The target is a siderophore-interacting protein from Dermabacter hominis: MSNITVSQGDGPMRVQVARSERISSCIQRVTFTGDYLARLRWRGFDQWVRLFLPTSDPMSLDHVPDRITRGTYARLLTVPARRRPSVRSYTLRAWRPEAGELDIDFVLHGDKGIAGPWAAATLEE

The starting design is a 66-residue minibinder: MFYKKGDIITSKKGNKWEVLEEMFSLETSKDFMYATVADKDDVLWNLSVHKKTGKVYINGEEVEVQ

The two are predicted to dock like this:
């Protein structure tokens, strides 16, 4: 089961893929769930978050700090790339609090980047 | 366009944030420019500026700027 961590600066939210759908030739919509989404601060506009995407190291997400500061972020970058998560910025697409579900749309650029290929792979779950 | 790296955003309440990078856009939202900012404790927050209105949001809350 694919996990990522979503951060709005503090109170990181480790979440799981609930489902995934290719909604166009270049957009993958991934729906996330998890108890940590109780921390989500939703405003329904312009919200963007940091996504921490796991590497092949099963402990990669454990490096995500509880509070992202200049110092804790710099410390994260001292972890070798193969063991630390990749960090990407994404907007939030939709939040359904009654179901505990968060949608994020990933734009796909073929096999380029890290987040696009990760998101495309969630279709197989 | 709205802010440059190193700018200090000061709210009418006196809160301050340092802009840490050139503002960028994200592919799934056309209406905003974004940047990472740091507060007085060096905590990183999310800046959004609405392109048409110039309204400033920090972690989703509108900020009245000086």
């Amino acid at each position: 089961m694919s996990n990522i961590t979503v951060s709005q600066g503090d109170g990181p939210m480790r979440v799981q893929v609930a489902r995934s759908e290719r909604i166009s030739s270049c957009i993958q919509r991934v729906t996330f769930t998890g108890d940590y989404l109780a921390r989500l601060r939703w405003r329904g506009f312009d919200q963007w978050v940091r996504l921490f995407l796991p590497t092949s190291d099963p402990m990669s997400l454990d490096h995500v700090p509880d509070r992202i500061t200049r110092g804790t972020y710099a410390r994260l970058l001292t972890v070798p790339a193969r063991r630390r998560p990749s960090v990407r910025s994404y907007t939030l697409r939709a939040w359904r609090p009654e179901a505990g579900e968060l949608d994020i749309d990933f734009v796909l650029h073929g096999d380029k980047g890290i987040a696009g290929p990760w998101a495309a792979a969630t279709l197989e779950e | 366009m709205f802010y440059k790296k190193g700018d200090i955003i000061t709210s009418k309440k006196g809160n301050k944030w340092e802009v840490l990078e050139e503002m960028f856009s994200l592919e799934t939202s056309k209406d905003f420019m974004y940047a990472t900012v740091a507060d007085k404790d060096d905590v990183l927050w999310n800046l959004s500026v609405h392109k048409k209105t110039g309204k400033v949001y920090i972690n989703g809350e509108e900020v009245e700027v000086q």

The site spans target strands bearing W48, R50 and T91, loops bearing R43 and I68, and helical R70. The binder's fourth strand forms backbone hydrogen bonds with I68 and R70, while its F24, L26 and Y34 rest on W48. Every structure here, and every gain, loss or tie, is computed rather than measured.

## Position 59

If N59G were adopted, would it be worth keeping? Yes, predicted binding improves, and this becomes the current lead. Both loop residues merely graze target Q8 and R41, but binder F32 now reaches target R43, and S29 reaches target D46. Glycine's flexibility may let the binder settle differently.

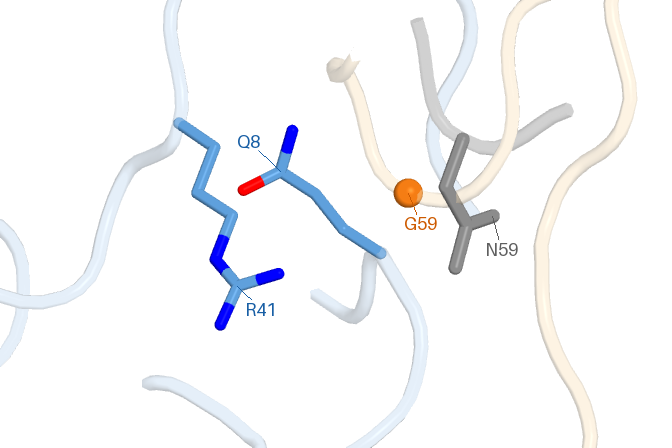
N59G near target Q8 and R41, with the old side chain gray, the new one orange and target residues blue. Each close-up shows one of several predicted models, with close polar atoms joined by dashes; only those that persist from model to model count as bonds in the text.

## Position 63

Does V63I raise, lower or preserve binding? The prediction is that it preserves it, so the lead stands. Neither side chain makes steady contact with the target.

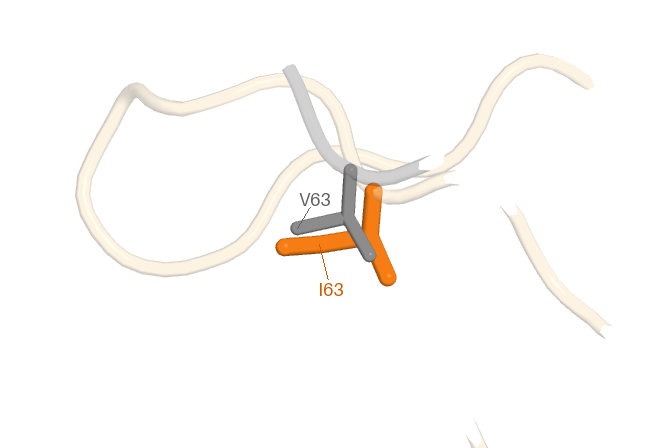
V63I, with no target residue near enough to draw.

## Position 29

If S29M were made, would binding suffer? Yes, predicted binding drops. This loop residue trades target D46 for F45 and T91, while binder F32 leaves target R43 and binder Y34 loses its hydrogen bond to the D46 backbone. The longer side chain may displace its neighbours.

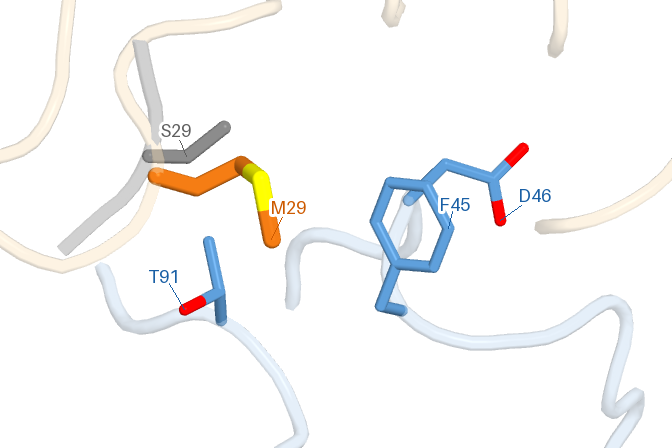
S29M with target F45, D46 and T91.

## Positions 29, 57 and 60

Would S29L, Y57F and G60D be worth keeping? No, computed binding declines sharply. Binder F57 still lies against target R43, and D60 meets R41. Leucine adds contact with target F45, but the same F32 and Y34 contacts vanish as with methionine, hinting again that bulk at 29 is unwelcome.

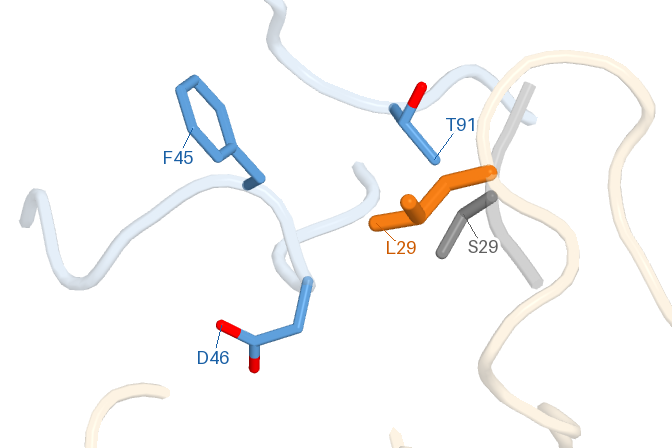
S29L with target F45, D46 and T91.

## Positions 38, 44 and 59

What do A38G, L44E and G59N do to binding? They lower it in the model. On the fourth strand, E44 gains a salt bridge to target R50 but gives up leucine's contacts with R70 and Y73. Position 38 loses a faint touch on R70, and the helpful glycine at 59 is gone, so the blame cannot be assigned.

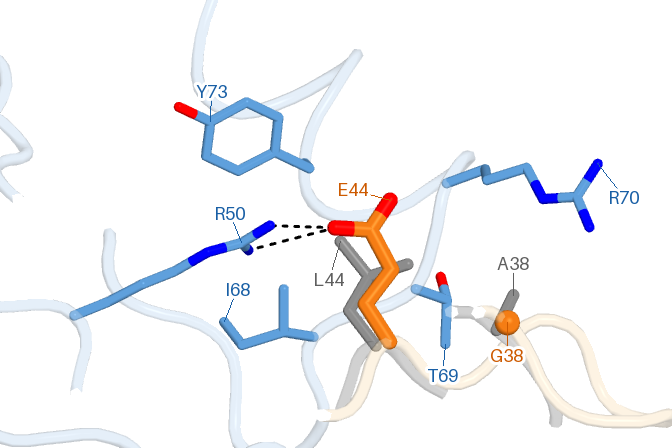
L44E and A38G with target R50, I68, T69, R70 and Y73.

## Positions 18, 27 and 60

Would binding suffer with E18K, E27K and G60F? No, it is expected to hold steady, and the lead is unchanged. K18 turns a salt bridge with target R70 into a like-charge encounter, and K27 lets go of target V107 and H109. F60 settles against target Q8 and R41, perhaps compensating.

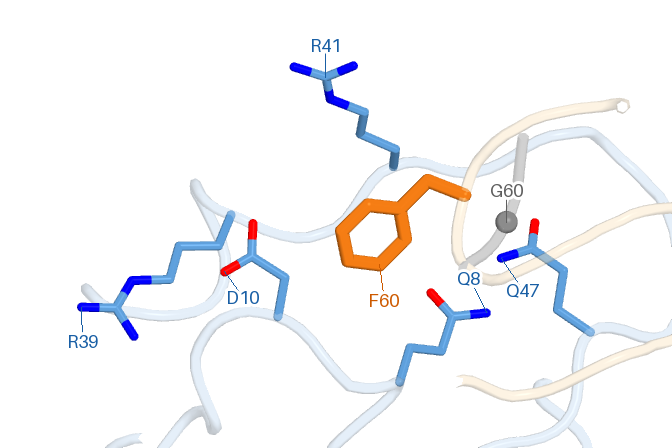
G60F with target Q8, D10, R39, R41 and Q47.

## Positions 11, 28 and 48

Are S11D, T28Y and S48D worth adopting? Yes, modelled binding improves, and all three enter the lead. Strand residue 48, previously barely involved, now forms a salt bridge with target R43 and a hydrogen bond to the target W48 backbone. Loop residue 28 exchanges a hydrogen bond with target T91 for packing on V107, while 11 makes no steady contact. The charge pairing is a plausible contributor, though it is not tested alone.

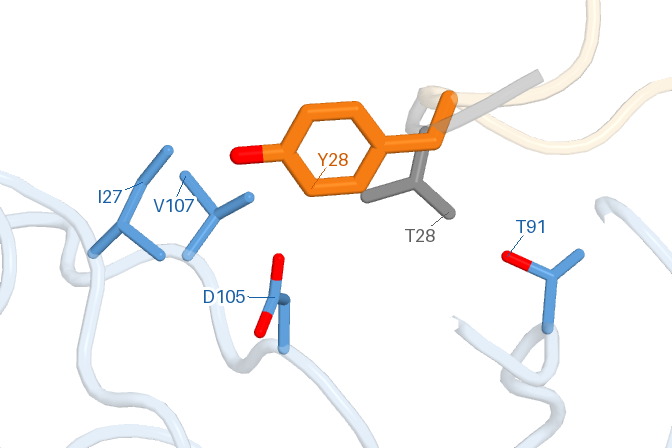
T28Y with target I27, T91, D105 and V107.

## Positions 49, 61 and 63

Do V49I, E61R and V63I raise, lower or preserve binding? They preserve it, by prediction, and are not kept. Neither isoleucine engages the target. Loop residue 61 still lies against target R41, now with like charges close together.

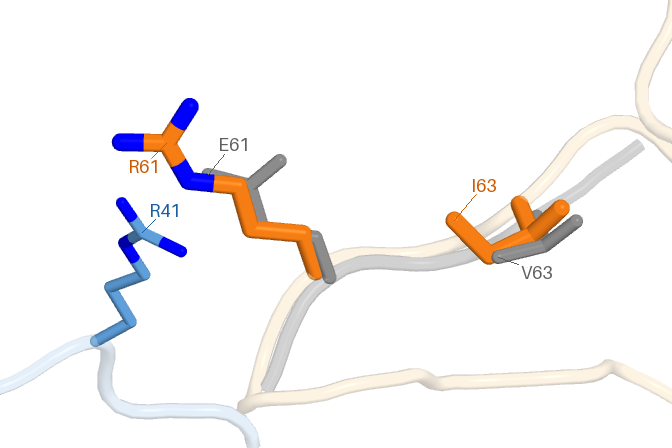
E61R and V63I with target R41.

## Positions 48, 59 and 61

If D48S, G59N and E61V were made, would binding suffer? Yes, predicted binding falls steeply. Serine forfeits both the salt bridge to target R43 and the bond to the W48 backbone. Position 59 loses its backbone bond to target R41, and V61 shifts from R41 to R43. Two replacements undo parts of earlier gains, which probably accounts for much of the loss.

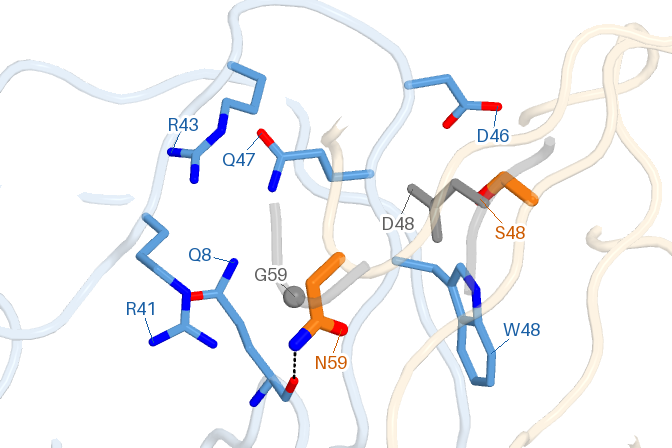
D48S and G59N with target Q8, R41, R43, D46, Q47 and W48.

## Positions 34, 44 and 48

Would Y34W, L44N and D48H be worth keeping? No, predicted binding is far poorer, and the binder cannot be placed reliably. In the lead, Y34 bonds to the target D46 backbone, L44 nestles against target I68 and Y73, and D48 pairs with target R43. Losing the hydroxyl, the hydrophobic side chain or the charge could each matter.

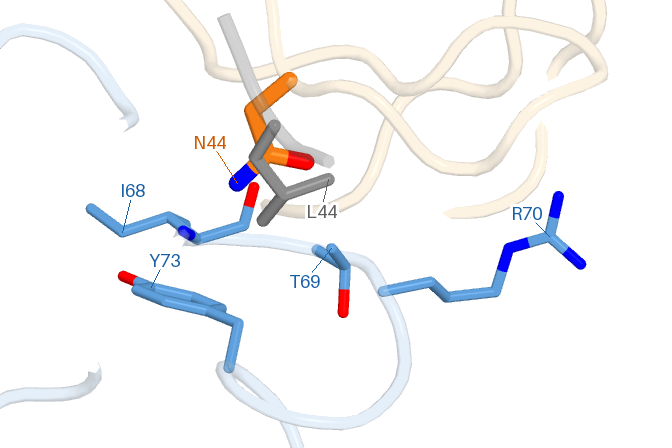
L44N with target I68, T69, R70 and Y73.

## Positions 42, 46 and 59

Which way do D42N, N46I and G59Y move binding? Down, according to the model. N42 keeps its backbone pairing with target R70 but loses the salt bridge. I46 cannot make asparagine's side-chain hydrogen bonds to target S7, W48 and R50. Y59 leans on target Q8 and R41 but lacks glycine's backbone bonds to them. The new packing apparently does not repay the polar losses.

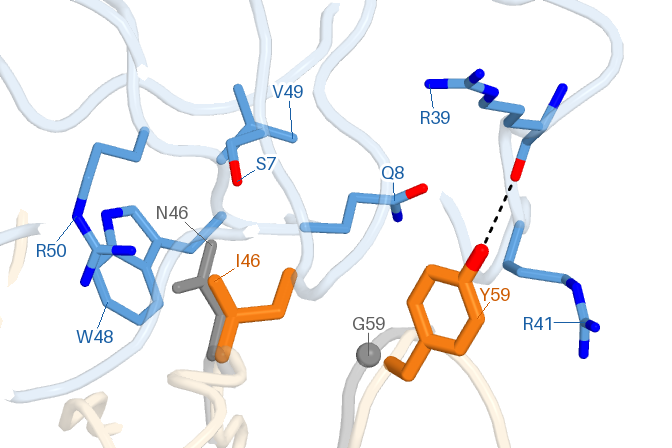
N46I and G59Y with target S7, Q8, R39, R41, W48, V49 and R50.

## Position 24

Would F24I hurt binding? Yes, the computed loss is large. Phenylalanine in this loop lies against target W48, whereas isoleucine finds no steady contact. The shorter, branched side chain presumably cannot cover the tryptophan as a ring does.

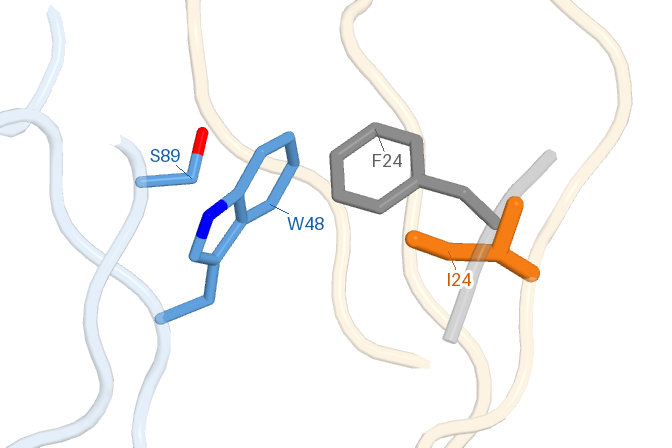
F24I with target W48 and S89.

## Positions 24, 29 and 60

If F24I, S29Y and G60N were adopted, would they be worth keeping? No, expected binding declines greatly, and no trustworthy pose emerges. F24I is already costly alone. The others enlarge small loop residues, one beside target D46 and one skimming target Q8 and R41, and offer no rescue.

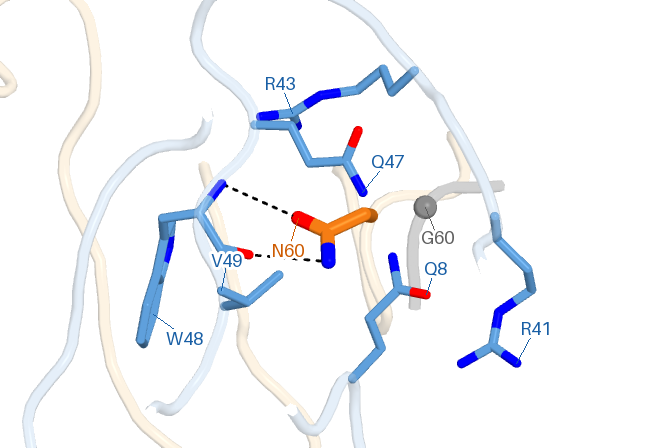
G60N with target Q8, R41, R43, Q47, W48 and V49.

## Positions 36, 42 and 47

Do T36Y, D42Y and L47Y raise, lower or preserve binding? They lower it drastically in the prediction, leaving the pose uncertain. In the lead, T36 hydrogen-bonds to target R50, D42 pairs with R70, and L47 brushes W48. Tyrosines on these strands may crowd the interface while removing the arginines' partners.

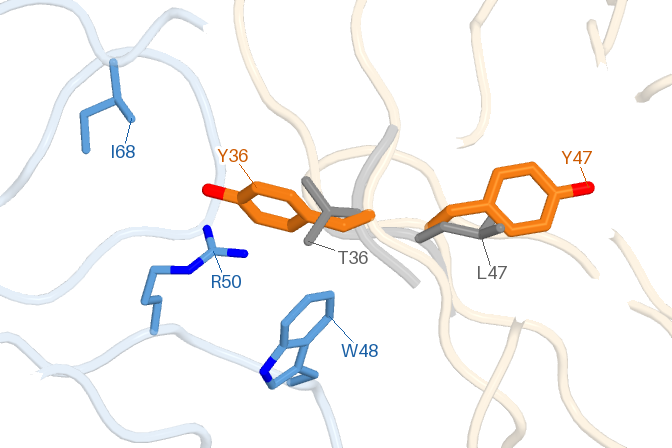
T36Y and L47Y, laid onto the earlier design's pose, with target W48, R50 and I68.

## Positions 24, 44 and 61

Would binding suffer under F24Y, L44E and E61T? Yes, severely in the model, with no dependable placement. The ring on target W48 gains a hydroxyl, the leucine beside target I68 becomes charged, and the residue on target R41 shortens. Without a pose, contacts cannot identify the cause.

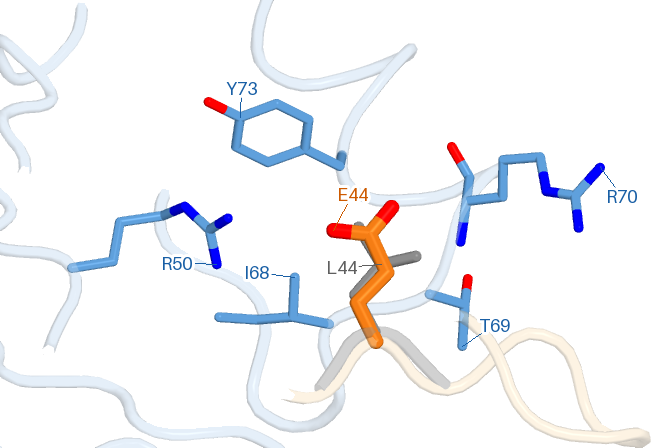
L44E, laid onto the earlier design's pose, with target R50, I68, T69, R70 and Y73.

## Positions 27, 38 and 46

Are E27T, A38S and N46D worth keeping? Not especially; predicted binding barely changes, and the lead stays. T27 gains hydrogen bonds with target T91, and S38 still only grazes R70. Aspartate at binder 46 loses its bonds to target S7, W48 and R50. Binder F24 and L26 leave W48 as M23 moves onto it, so gains and losses may cancel.

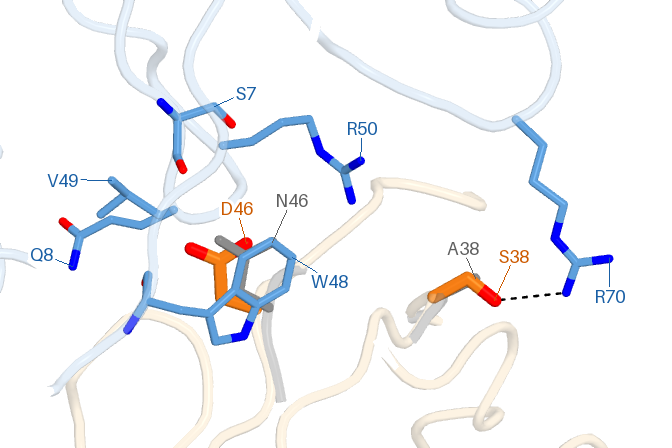
N46D and A38S with target S7, Q8, W48, V49, R50 and R70.

## Positions 23, 28 and 61

Do M23L, Y28L and E61R raise, lower or preserve binding? They raise predicted binding, and all are carried forward. L28 keeps tyrosine's contact with target V107 and adds D105, while 23 has no steady contact before or after. R61 again sits beside the like-charged target R41, as in an earlier neutral design. A better fit at 28 is plausible but unproven.

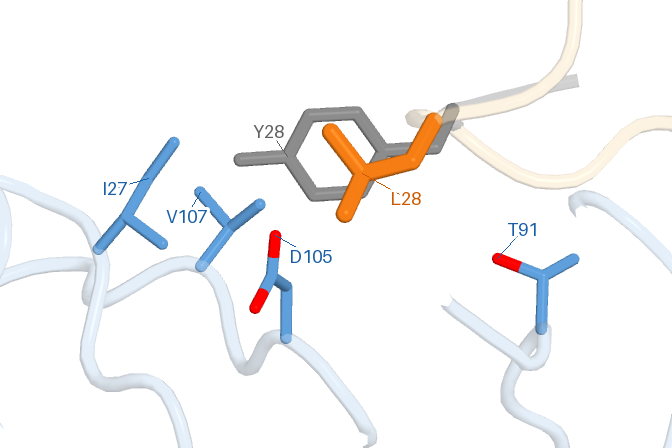
Y28L with target I27, T91, D105 and V107.

## Positions 32, 41 and 44

If F32Y, D41G and L44Y were made, would binding suffer? Yes, computed binding drops heavily, and no convincing pose is found. The ring against target R43 and D46 becomes more polar, the salt-bridge partner of target R67 disappears, and position 44 grows bulkier. Their separate effects are unknown.

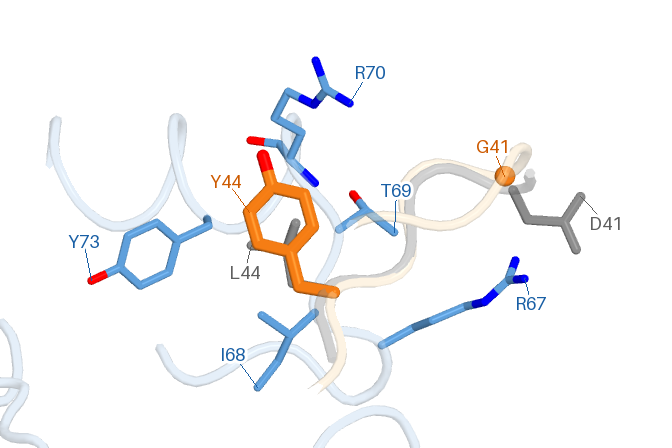
L44Y and D41G, laid onto the earlier design's pose, with target R67, I68, T69, R70 and Y73.

## What this target wants

The best design carries S11D, M23L, T28L, S48D, N59G and E61R. It has a confidently modelled interface and is predicted to bind far better than the start: MFYKKGDIITDKKGNKWEVLEELFSLELSKDFMYATVADKDDVLWNLDVHKKTGKVYIGGREVEVQ

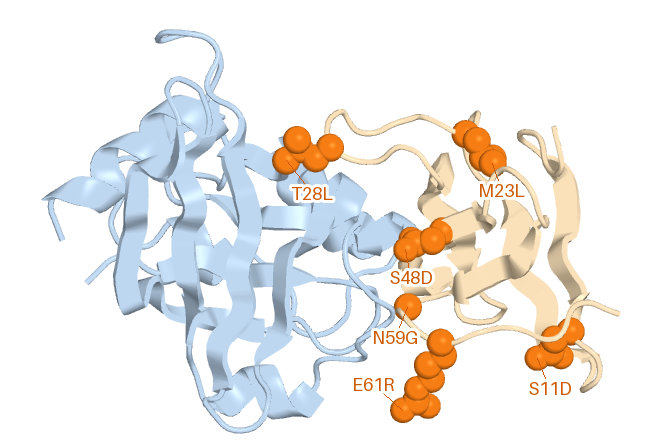
The final complex, target pale blue and binder pale orange, with side chains that differ from the start as orange spheres.

The predictions favor a binder whose fourth strand pairs with the target backbone and whose hydrophobic residues cover target W48. Single replacements support phenylalanine over isoleucine at binder 24, glycine over asparagine at 59, and serine over methionine at 29.

Grouped replacements give less certain support for leucine at 44 against target I68 and Y73, leucine at 28 against V107, and aspartates at 41, 42 and 48 facing target R67, R70 and R43. The best design also keeps F32 and Y34 by target D46, and T36 and N46 as hydrogen-bond partners for target R50. Positions 18, 27, 49, 61 and 63 appear more tolerant.

The predictions argue against enlarging 29 or 59, stripping those aspartates of their charge, and putting polar or bulky residues at 44.